The target is a catechol 2,3-dioxygenase-like lactoylglutathione lyase family enzyme from Alphaproteobacteria.

Target sequence: MTRLVGPLRQVGIIVDDIDAAMLHWTHVVGVGPFVVFRNLEFDEDYHYRGTRAKPPVTSIAVGHSAGLQVEIIQQHNDAPSAYRDFLAAGRTGLQHVSTWCDDPAQYDSARQRLLDQGLTLVHEGRAAGGPCRFAYFSGAGEAWPQIEISEALIPSVKPLSDFLIAQAAIWDGTNPILDINAVIPLIYGEPDA

Starting minibinder: MPDEIQAVYDKERKKFFINVQKDKDYSLSLKTDEDGNIKSFEAKIKKSKVTGSVELDSDGKGVKIIGDYRIEVVERNGLVFIRIKRI

In silico complex, binder last:
Amino acid sequence: MTRLVGPLRQVGIIVDDIDAAMLHWTHVVGVGPFVVFRNLEFDEDYHYRGTRAKPPVTSIAVGHSAGLQVEIIQQHNDAPSAYRDFLAAGRTGLQHVSTWCDDPAQYDSARQRLLDQGLTLVHEGRAAGGPCRFAYFSGAGEAWPQIEISEALIPSVKPLSDFLIAQAAIWDGTNPILDINAVIPLIYGEPDA
Amino acid sequence: MPDEIQAVYDKERKKFFINVQKDKDYSLSLKTDEDGNIKSFEAKIKKSKVTGSVELDSDGKGVKIIGDYRIEVVERNGLVFIRIKRI
Repeated sequence: MTRLVGPLRQVGIIVDDIDAAMLHWTHVVGVGPFVVFRNLEFDEDYHYRGTRAKPPVTSIAVGHSAGLQVEIIQQHNDAPSAYRDFLAAGRTGLQHVSTWCDDPAQYDSARQRLLDQGLTLVHEGRAAGGPCRFAYFSGAGEAWPQIEISEALIPSVKPLSDFLIAQAAIWDGTNPILDINAVIPLIYGEPDA
Repeated sequence: MPDEIQAVYDKERKKFFINVQKDKDYSLSLKTDEDGNIKSFEAKIKKSKVTGSVELDSDGKGVKIIGDYRIEVVERNGLVFIRIKRI
């Protein structure tokens, strides 16, 4: 059996209040700690249903249950997107599952395979300022969560998820939301002595 | 929001992974050679603009003060972390 690119690594949760959602996931479910990126605009190379479109502006929170990332997304603008479609249908909650790779050829093959299987490409673009591609696919009738493929294992992105996995393993329930401006230098920079 | 920019440049893909929320008060641009090595930078932080370059040591690390800003650069594993922070 050939997997798309690898195991499922993320569940994507669409909400209208990301702060309330983080409180639920940390206090009720016990997933944490989270980091949050606020008012993040996707790269200009963004396509909605095959047509170049204005990119969404979102806030994105990520936290881990072992190897599974919980991604919470709130869209702030009216740009066309899978997230706007979900909200416009009167829905919040589980919107997608994601599988991750680092190899652009594997990404391209998986994208084409989903198209060949008859899934609809809902939107695609680049997260995190541009290096990491993502694509969202829906099946007939939208009965299932959408399938995302993403280059989230590339060297510029993977260290963040690795850090959050490690933090989750030792998390005692305090400091549920880490300051992203403190985290990035710890991972990629030179921490103070 | 602190008076700083933090960014991670992916040399292979020649694109930023930027931690700072994009808005009109904060921007960063880089001039690079064909191999992705950073030659100079230009940053806008609120009302201020700072430009320059930072020499890296043999470990891929550099720190420089330009005007009221401390610039920290760490190059590691094909990535360049750059932090520009008002002192």

All structures and binding effects here are computed predictions, not measurements.

## Design 1: positions 2 and 10

The thing to know about leucine in place of the binder's Pro2 and glutamine in place of Asp10 is that together they are predicted to weaken binding greatly. In the starting design, Pro2 grazes target Asn181, while Asp10, on the first strand, hydrogen-bonds to target Ser156. The longer glutamine may fit that bond poorly, but the variant has no reliable pose to confirm this.

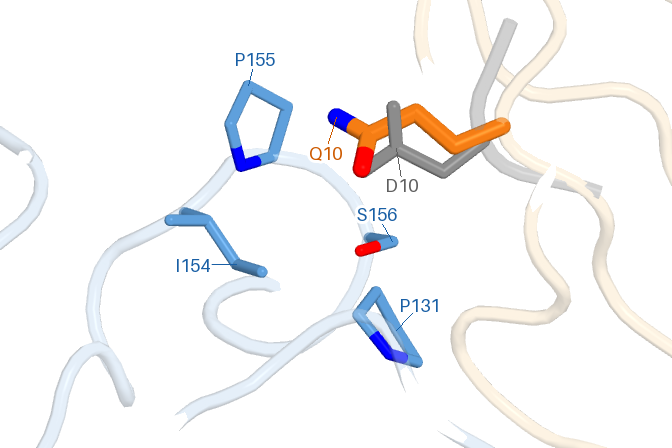
Glutamine in place of Asp10, overlaid on the earlier pose, with the old side chain gray, the new one orange, and target residues including Pro131 and Ser156 blue. The close-ups each come from a single predicted structure, whose polar contacts are dashed; some don't hold up in repeat predictions, and the text doesn't count them.

## Design 2: positions 21, 61 and 83

With asparagine in place of Gln21, phenylalanine in place of Lys61 and glutamine in place of Arg83, affinity is estimated to be far below that of the starting design. The original residues meet target Arg38, Glu190 and Pro185, respectively. Phenylalanine cannot reproduce lysine's salt bridge to target Glu190, one possible cost, though the new contacts are uncertain.

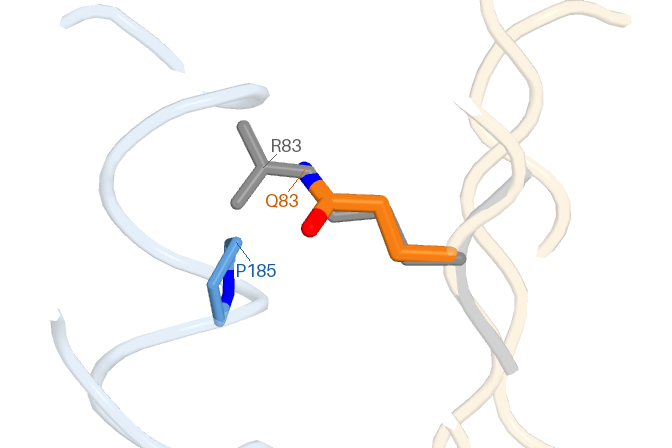
Glutamine in place of Arg83, overlaid on the earlier pose beside target Pro185.

## Design 3: positions 6 and 13

The short version for histidine in place of both Gln6 and Arg13: likely much worse binding. His6 touches target Ile184 and Pro185 but lacks glutamine's hydrogen bond to the backbone of target Asn181. In the binder's loop, His13 keeps target Pro131 but loses Ile154. Contacts with target Gly189 and Glu190 also disappear, suggesting a wider loosening.

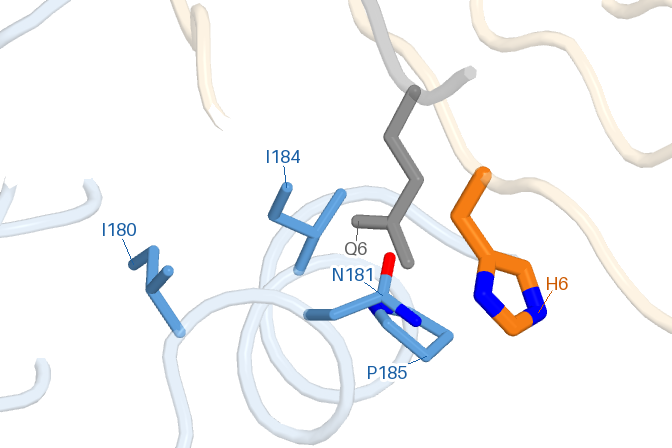
Histidine in place of Gln6, near target Asn181, Ile184 and Pro185.

## Design 4: positions 2, 21 and 81

With phenylalanine in place of Pro2, glutamate in place of Gln21 and alanine in place of Phe81, the binder is predicted to fall far short of the starting design. Phe81, on the eighth strand, lies against target Ile184, Pro185, Tyr188 and Gly189. No dependable pose emerges, but alanine is probably too small to cover this largely nonpolar patch.

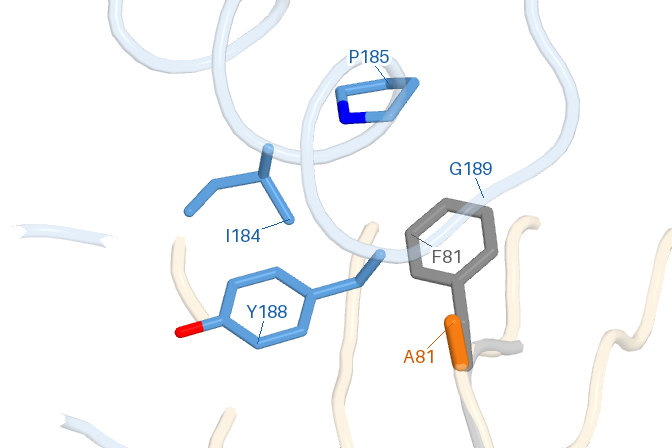
Alanine in place of Phe81, overlaid on the earlier pose beside target Ile184, Pro185 and Tyr188.

## Design 5: positions 18 and 85

For phenylalanine in place of Ile18 and arginine in place of Lys85, the predicted call is better binding. Ile18, on the second strand, only brushes target Ala128, whereas Phe18 rests against target Phe37 and Ile184. Neither residue at position 85 makes lasting contact, so the ring's hydrophobic packing is a plausible explanation, although neither swap is tested alone. Both carry forward into the best design so far.

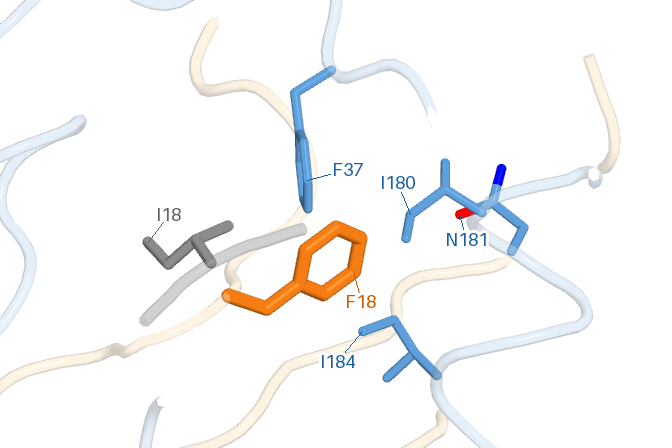
Phenylalanine in place of Ile18, near target Phe37, Ile180 and Ile184.

## Design 6: positions 13 and 72

With tyrosine in place of Arg13 and lysine in place of Glu72, computed affinity falls sharply relative to the best design so far. Arg13 lies against target Pro131 and Ile154, while Glu72 has no consistent target partner. The variant cannot be placed reliably, so the contacts leave the loss unexplained.

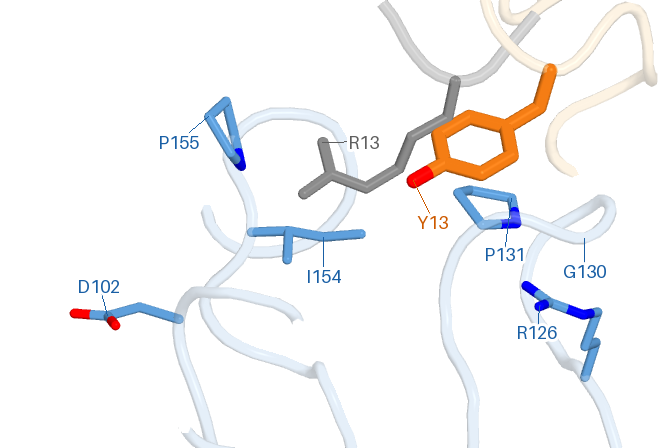
Tyrosine in place of Arg13, near target Arg126, Pro131 and Ile154.

## Design 7: positions 18 and 81

The thing to know about tyrosine in place of Phe18 and valine in place of Phe81 is that they greatly weaken the modelled interaction. Tyr18 hydrogen-bonds to target Asn181 and touches Ile180 and Ile184, but leaves Phe37. Val81 gives up the old ring's whole patch for target Pro191. A new salt bridge from binder Arg83 to target Glu190 apparently cannot repay the lost aromatic packing.

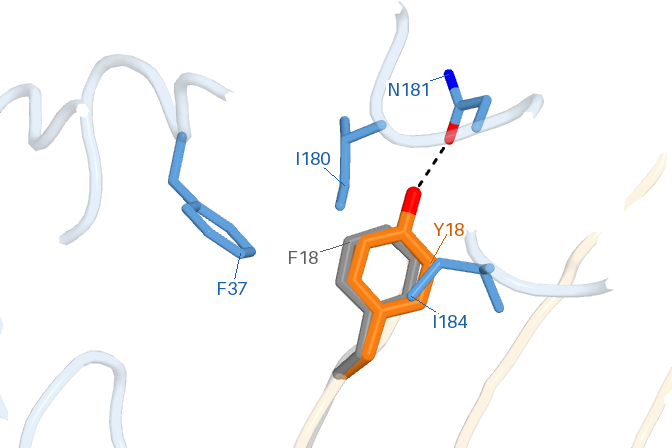
Tyrosine in place of Phe18, near target Phe37, Asn181 and Ile184.

## Design 8: positions 10, 16 and 85

With valine in place of Asp10, leucine in place of Phe16 and tyrosine in place of Arg85, estimated affinity is far below that of the best design so far. Before the swaps, Phe16 only skims the target loop around Gly130, and Arg85 has no stable contact. The new pose is unresolved, but valine's side chain cannot supply aspartate's hydrogen bond to target Ser156, which may contribute.

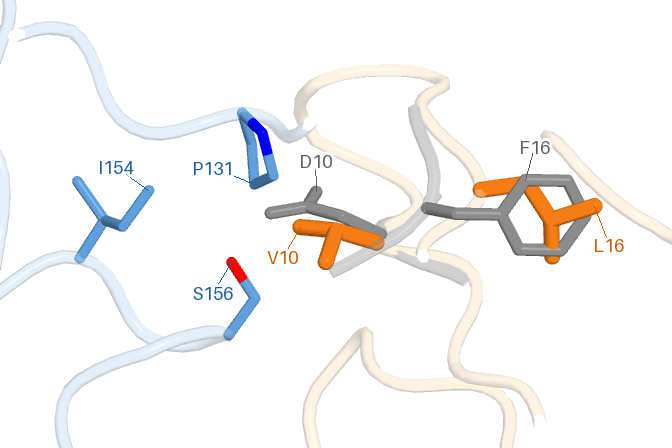
Valine in place of Asp10 and leucine in place of Phe16, overlaid on the earlier pose near target Pro131 and Ser156.

## Design 9: positions 6 and 81

The short version for leucine in place of Gln6 and histidine in place of Phe81: much worse binding is expected. Both original residues touch target Pro185. Histidine is smaller and more polar than phenylalanine and may suit the surface around target Ile184 and Tyr188 poorly, though no trustworthy pose shows what either swap does.

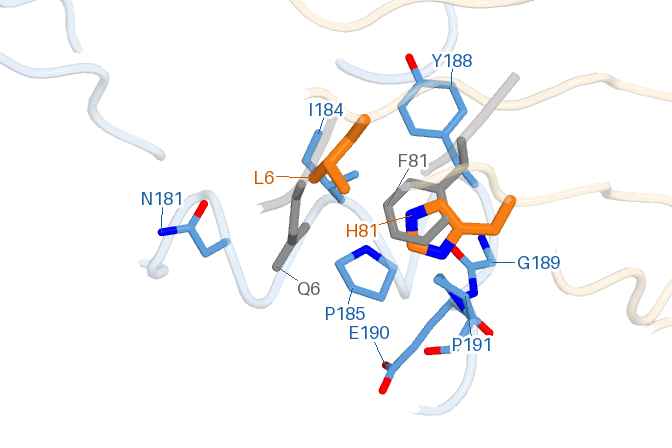
Histidine in place of Phe81 and leucine in place of Gln6, near target Asn181, Pro185 and Tyr188.

## Design 10: positions 15, 17 and 61

With asparagine in place of Lys15, arginine in place of Phe17 and serine in place of Lys61, the binder is predicted to badly underperform the best design so far. Asparagine removes a positive charge near target Arg126, but arginine adds one where Phe17 nestles among target Pro131, Val157, Leu160 and Tyr188. Burying that charge could be costly, although the variant's placement is uncertain.

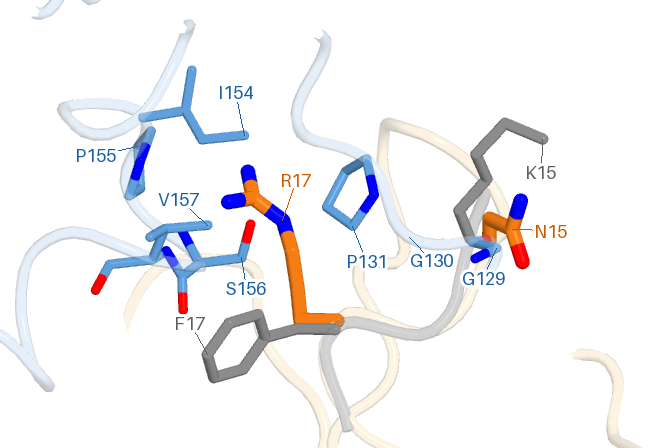
Arginine in place of Phe17 and asparagine in place of Lys15, overlaid on the earlier pose near target Pro131 and Val157.

## Design 11: positions 6 and 85

For isoleucine in place of Gln6 and lysine in place of Arg85, the predicted call is much worse binding. Lysine restores a starting residue that had no steady partner. Isoleucine branches close to the backbone and might fit awkwardly where glutamine meets target Asn181 and Pro185, but without a credible pose this is conjecture.

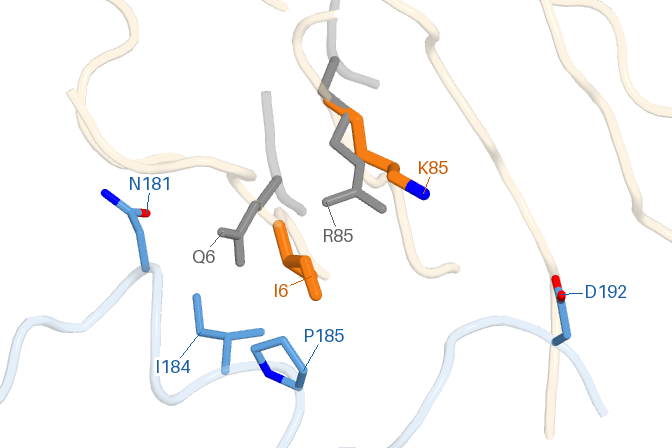
Isoleucine in place of Gln6 and lysine in place of Arg85, with target Asn181, Pro185 and Asp192.

## Design 12: positions 13, 17 and 18

With glutamate in place of Arg13 and valine in place of both Phe17 and Phe18, modelled affinity drops steeply. The swaps reverse a charge near target Pro131 and remove the rings that reach target Leu160 and Phe37. The new contacts are unknown, but two short valines probably cannot fill the same hydrophobic space.

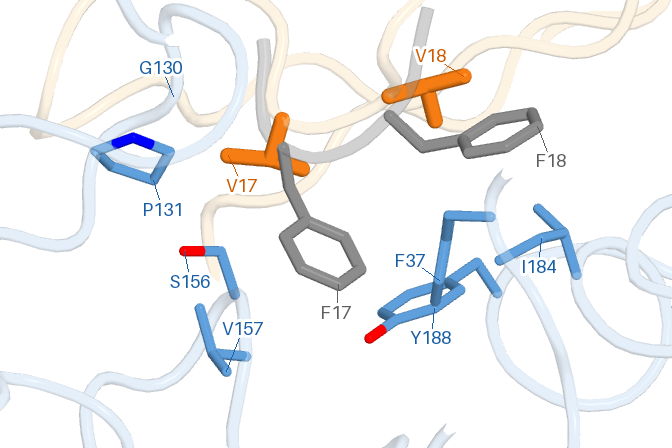
Valine in place of Phe17 and Phe18, overlaid on the earlier pose near target Phe37, Val157 and Tyr188.

## Design 13: positions 13 and 79

The thing to know about tyrosine in place of Arg13 and valine in place of Leu79 is that they strengthen the predicted interaction, and both carry forward. Tyr13 retains target Pro131 and Ile154, and Val79 retains target Pro155, Ser156 and Tyr188. Binder Arg76 gains a hydrogen bond to the backbone of target Tyr188, while binder Arg83 loses target Pro185. These modest shifts do not clearly explain the gain. Since Design 6 also has Tyr13, the accompanying swap seems to matter.

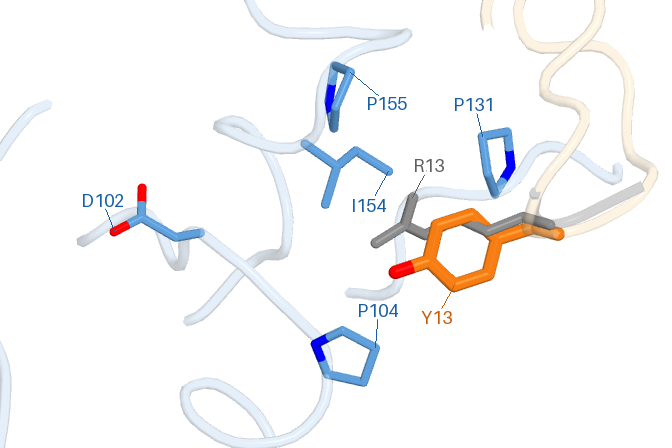
Tyrosine in place of Arg13, near target Pro104, Pro131 and Ile154.

## Design 14: positions 6, 20 and 78

With leucine in place of Gln6, serine in place of Val20 and lysine in place of Gly78, affinity is estimated to exceed that of the best design so far. All three are kept. Leu6 gives up glutamine's hydrogen bond but rests against target Asn181 and Pro185, and binder Arg83 regains the latter. In the binder's loops, Ser20 just reaches target Asn181, and Lys78 finds no lasting partner. No single swap can take the credit, but the lost bond looks dispensable here, which casts more suspicion on His81 in Design 9.

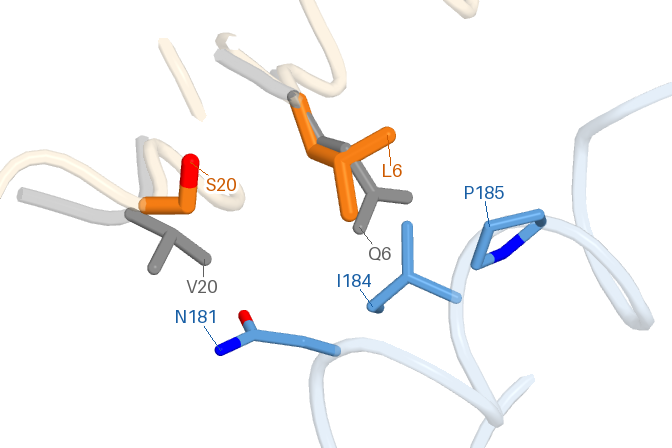
Leucine in place of Gln6 and serine in place of Val20, near target Asn181 and Pro185.

## Design 15: positions 8 and 17

The short version for serine in place of Val8 and methionine in place of Phe17: much weaker predicted binding. Val8 sits against target Tyr188, which Ser8 hardly reaches. Met17 keeps target Ser156, Val157 and Tyr188 but loses Pro131 and Leu160. New polar contacts, including a salt bridge from binder Lys15 to target Asp43, seem unable to offset the thinner packing.

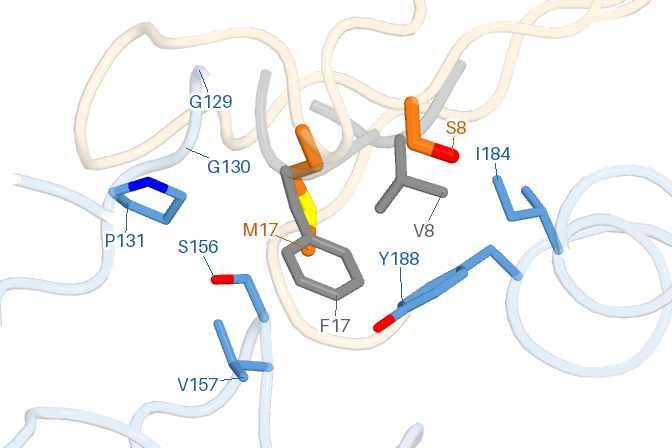
Methionine in place of Phe17 and serine in place of Val8, near target Pro131, Val157 and Tyr188.

## Design 16: positions 8 and 13

With tyrosine in place of Val8 and leucine in place of Tyr13, the binder is expected to trail the best design so far by a wide margin. Tyrosine may crowd target Tyr188 where valine fits, and leucine may cover target Pro104, Pro131 and Ile154 less well than a ring. There is no convincing pose to test either idea.

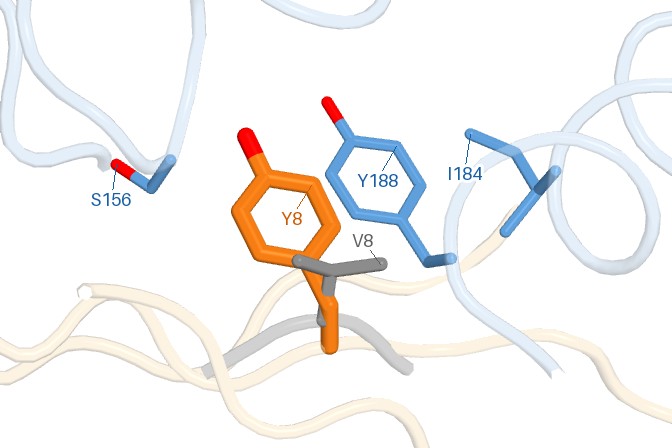
Tyrosine in place of Val8, overlaid on the earlier pose near target Ser156, Ile184 and Tyr188.

## What the target wants

Design 14 is the best overall, with far better predicted binding than the start. It carries Leu6, Tyr13, Phe18, Ser20, Lys78, Val79 and Arg85.

Final sequence: MPDEILAVYDKEYKKFFFNSQKDKDYSLSLKTDEDGNIKSFEAKIKKSKVTGSVELDSDGKGVKIIGDYRIEVVERNKVVFIRIRRI

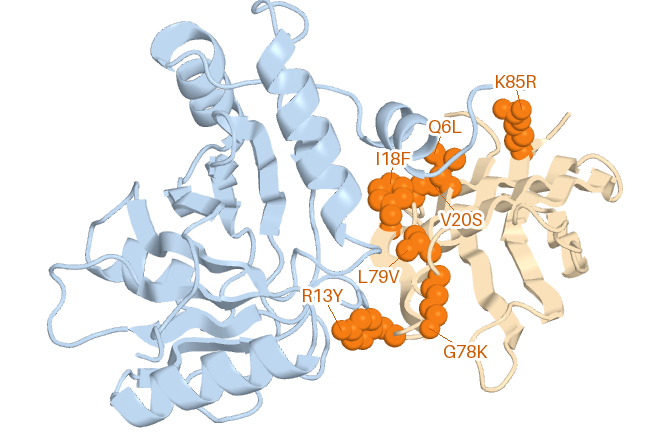
The final complex, with the target pale blue, the binder pale orange, and side chains that differ from the start as orange spheres.

The predictions favor an aromatic core on the binder: Phe17 against target Pro131, Val157, Leu160 and Tyr188, Phe18 against target Phe37, Ile180 and Ile184, and Phe81 against target Ile184, Pro185 and Tyr188. Around it they favor compact valines at binder positions 8 and 79, leucine at 6 and tyrosine at 13. Polar support comes from binder Asp10 to target Ser156, binder Lys61 to target Glu190, and binder Arg76 to the target backbone from Ile187 to Gly189.

Because the swaps come in groups, these preferences are inferences. The predictions argue against shrinking the core rings or making them polar, replacing Asp10, putting a bulky or polar residue at position 8, and trading hydrophobic packing for salt bridges at the rim.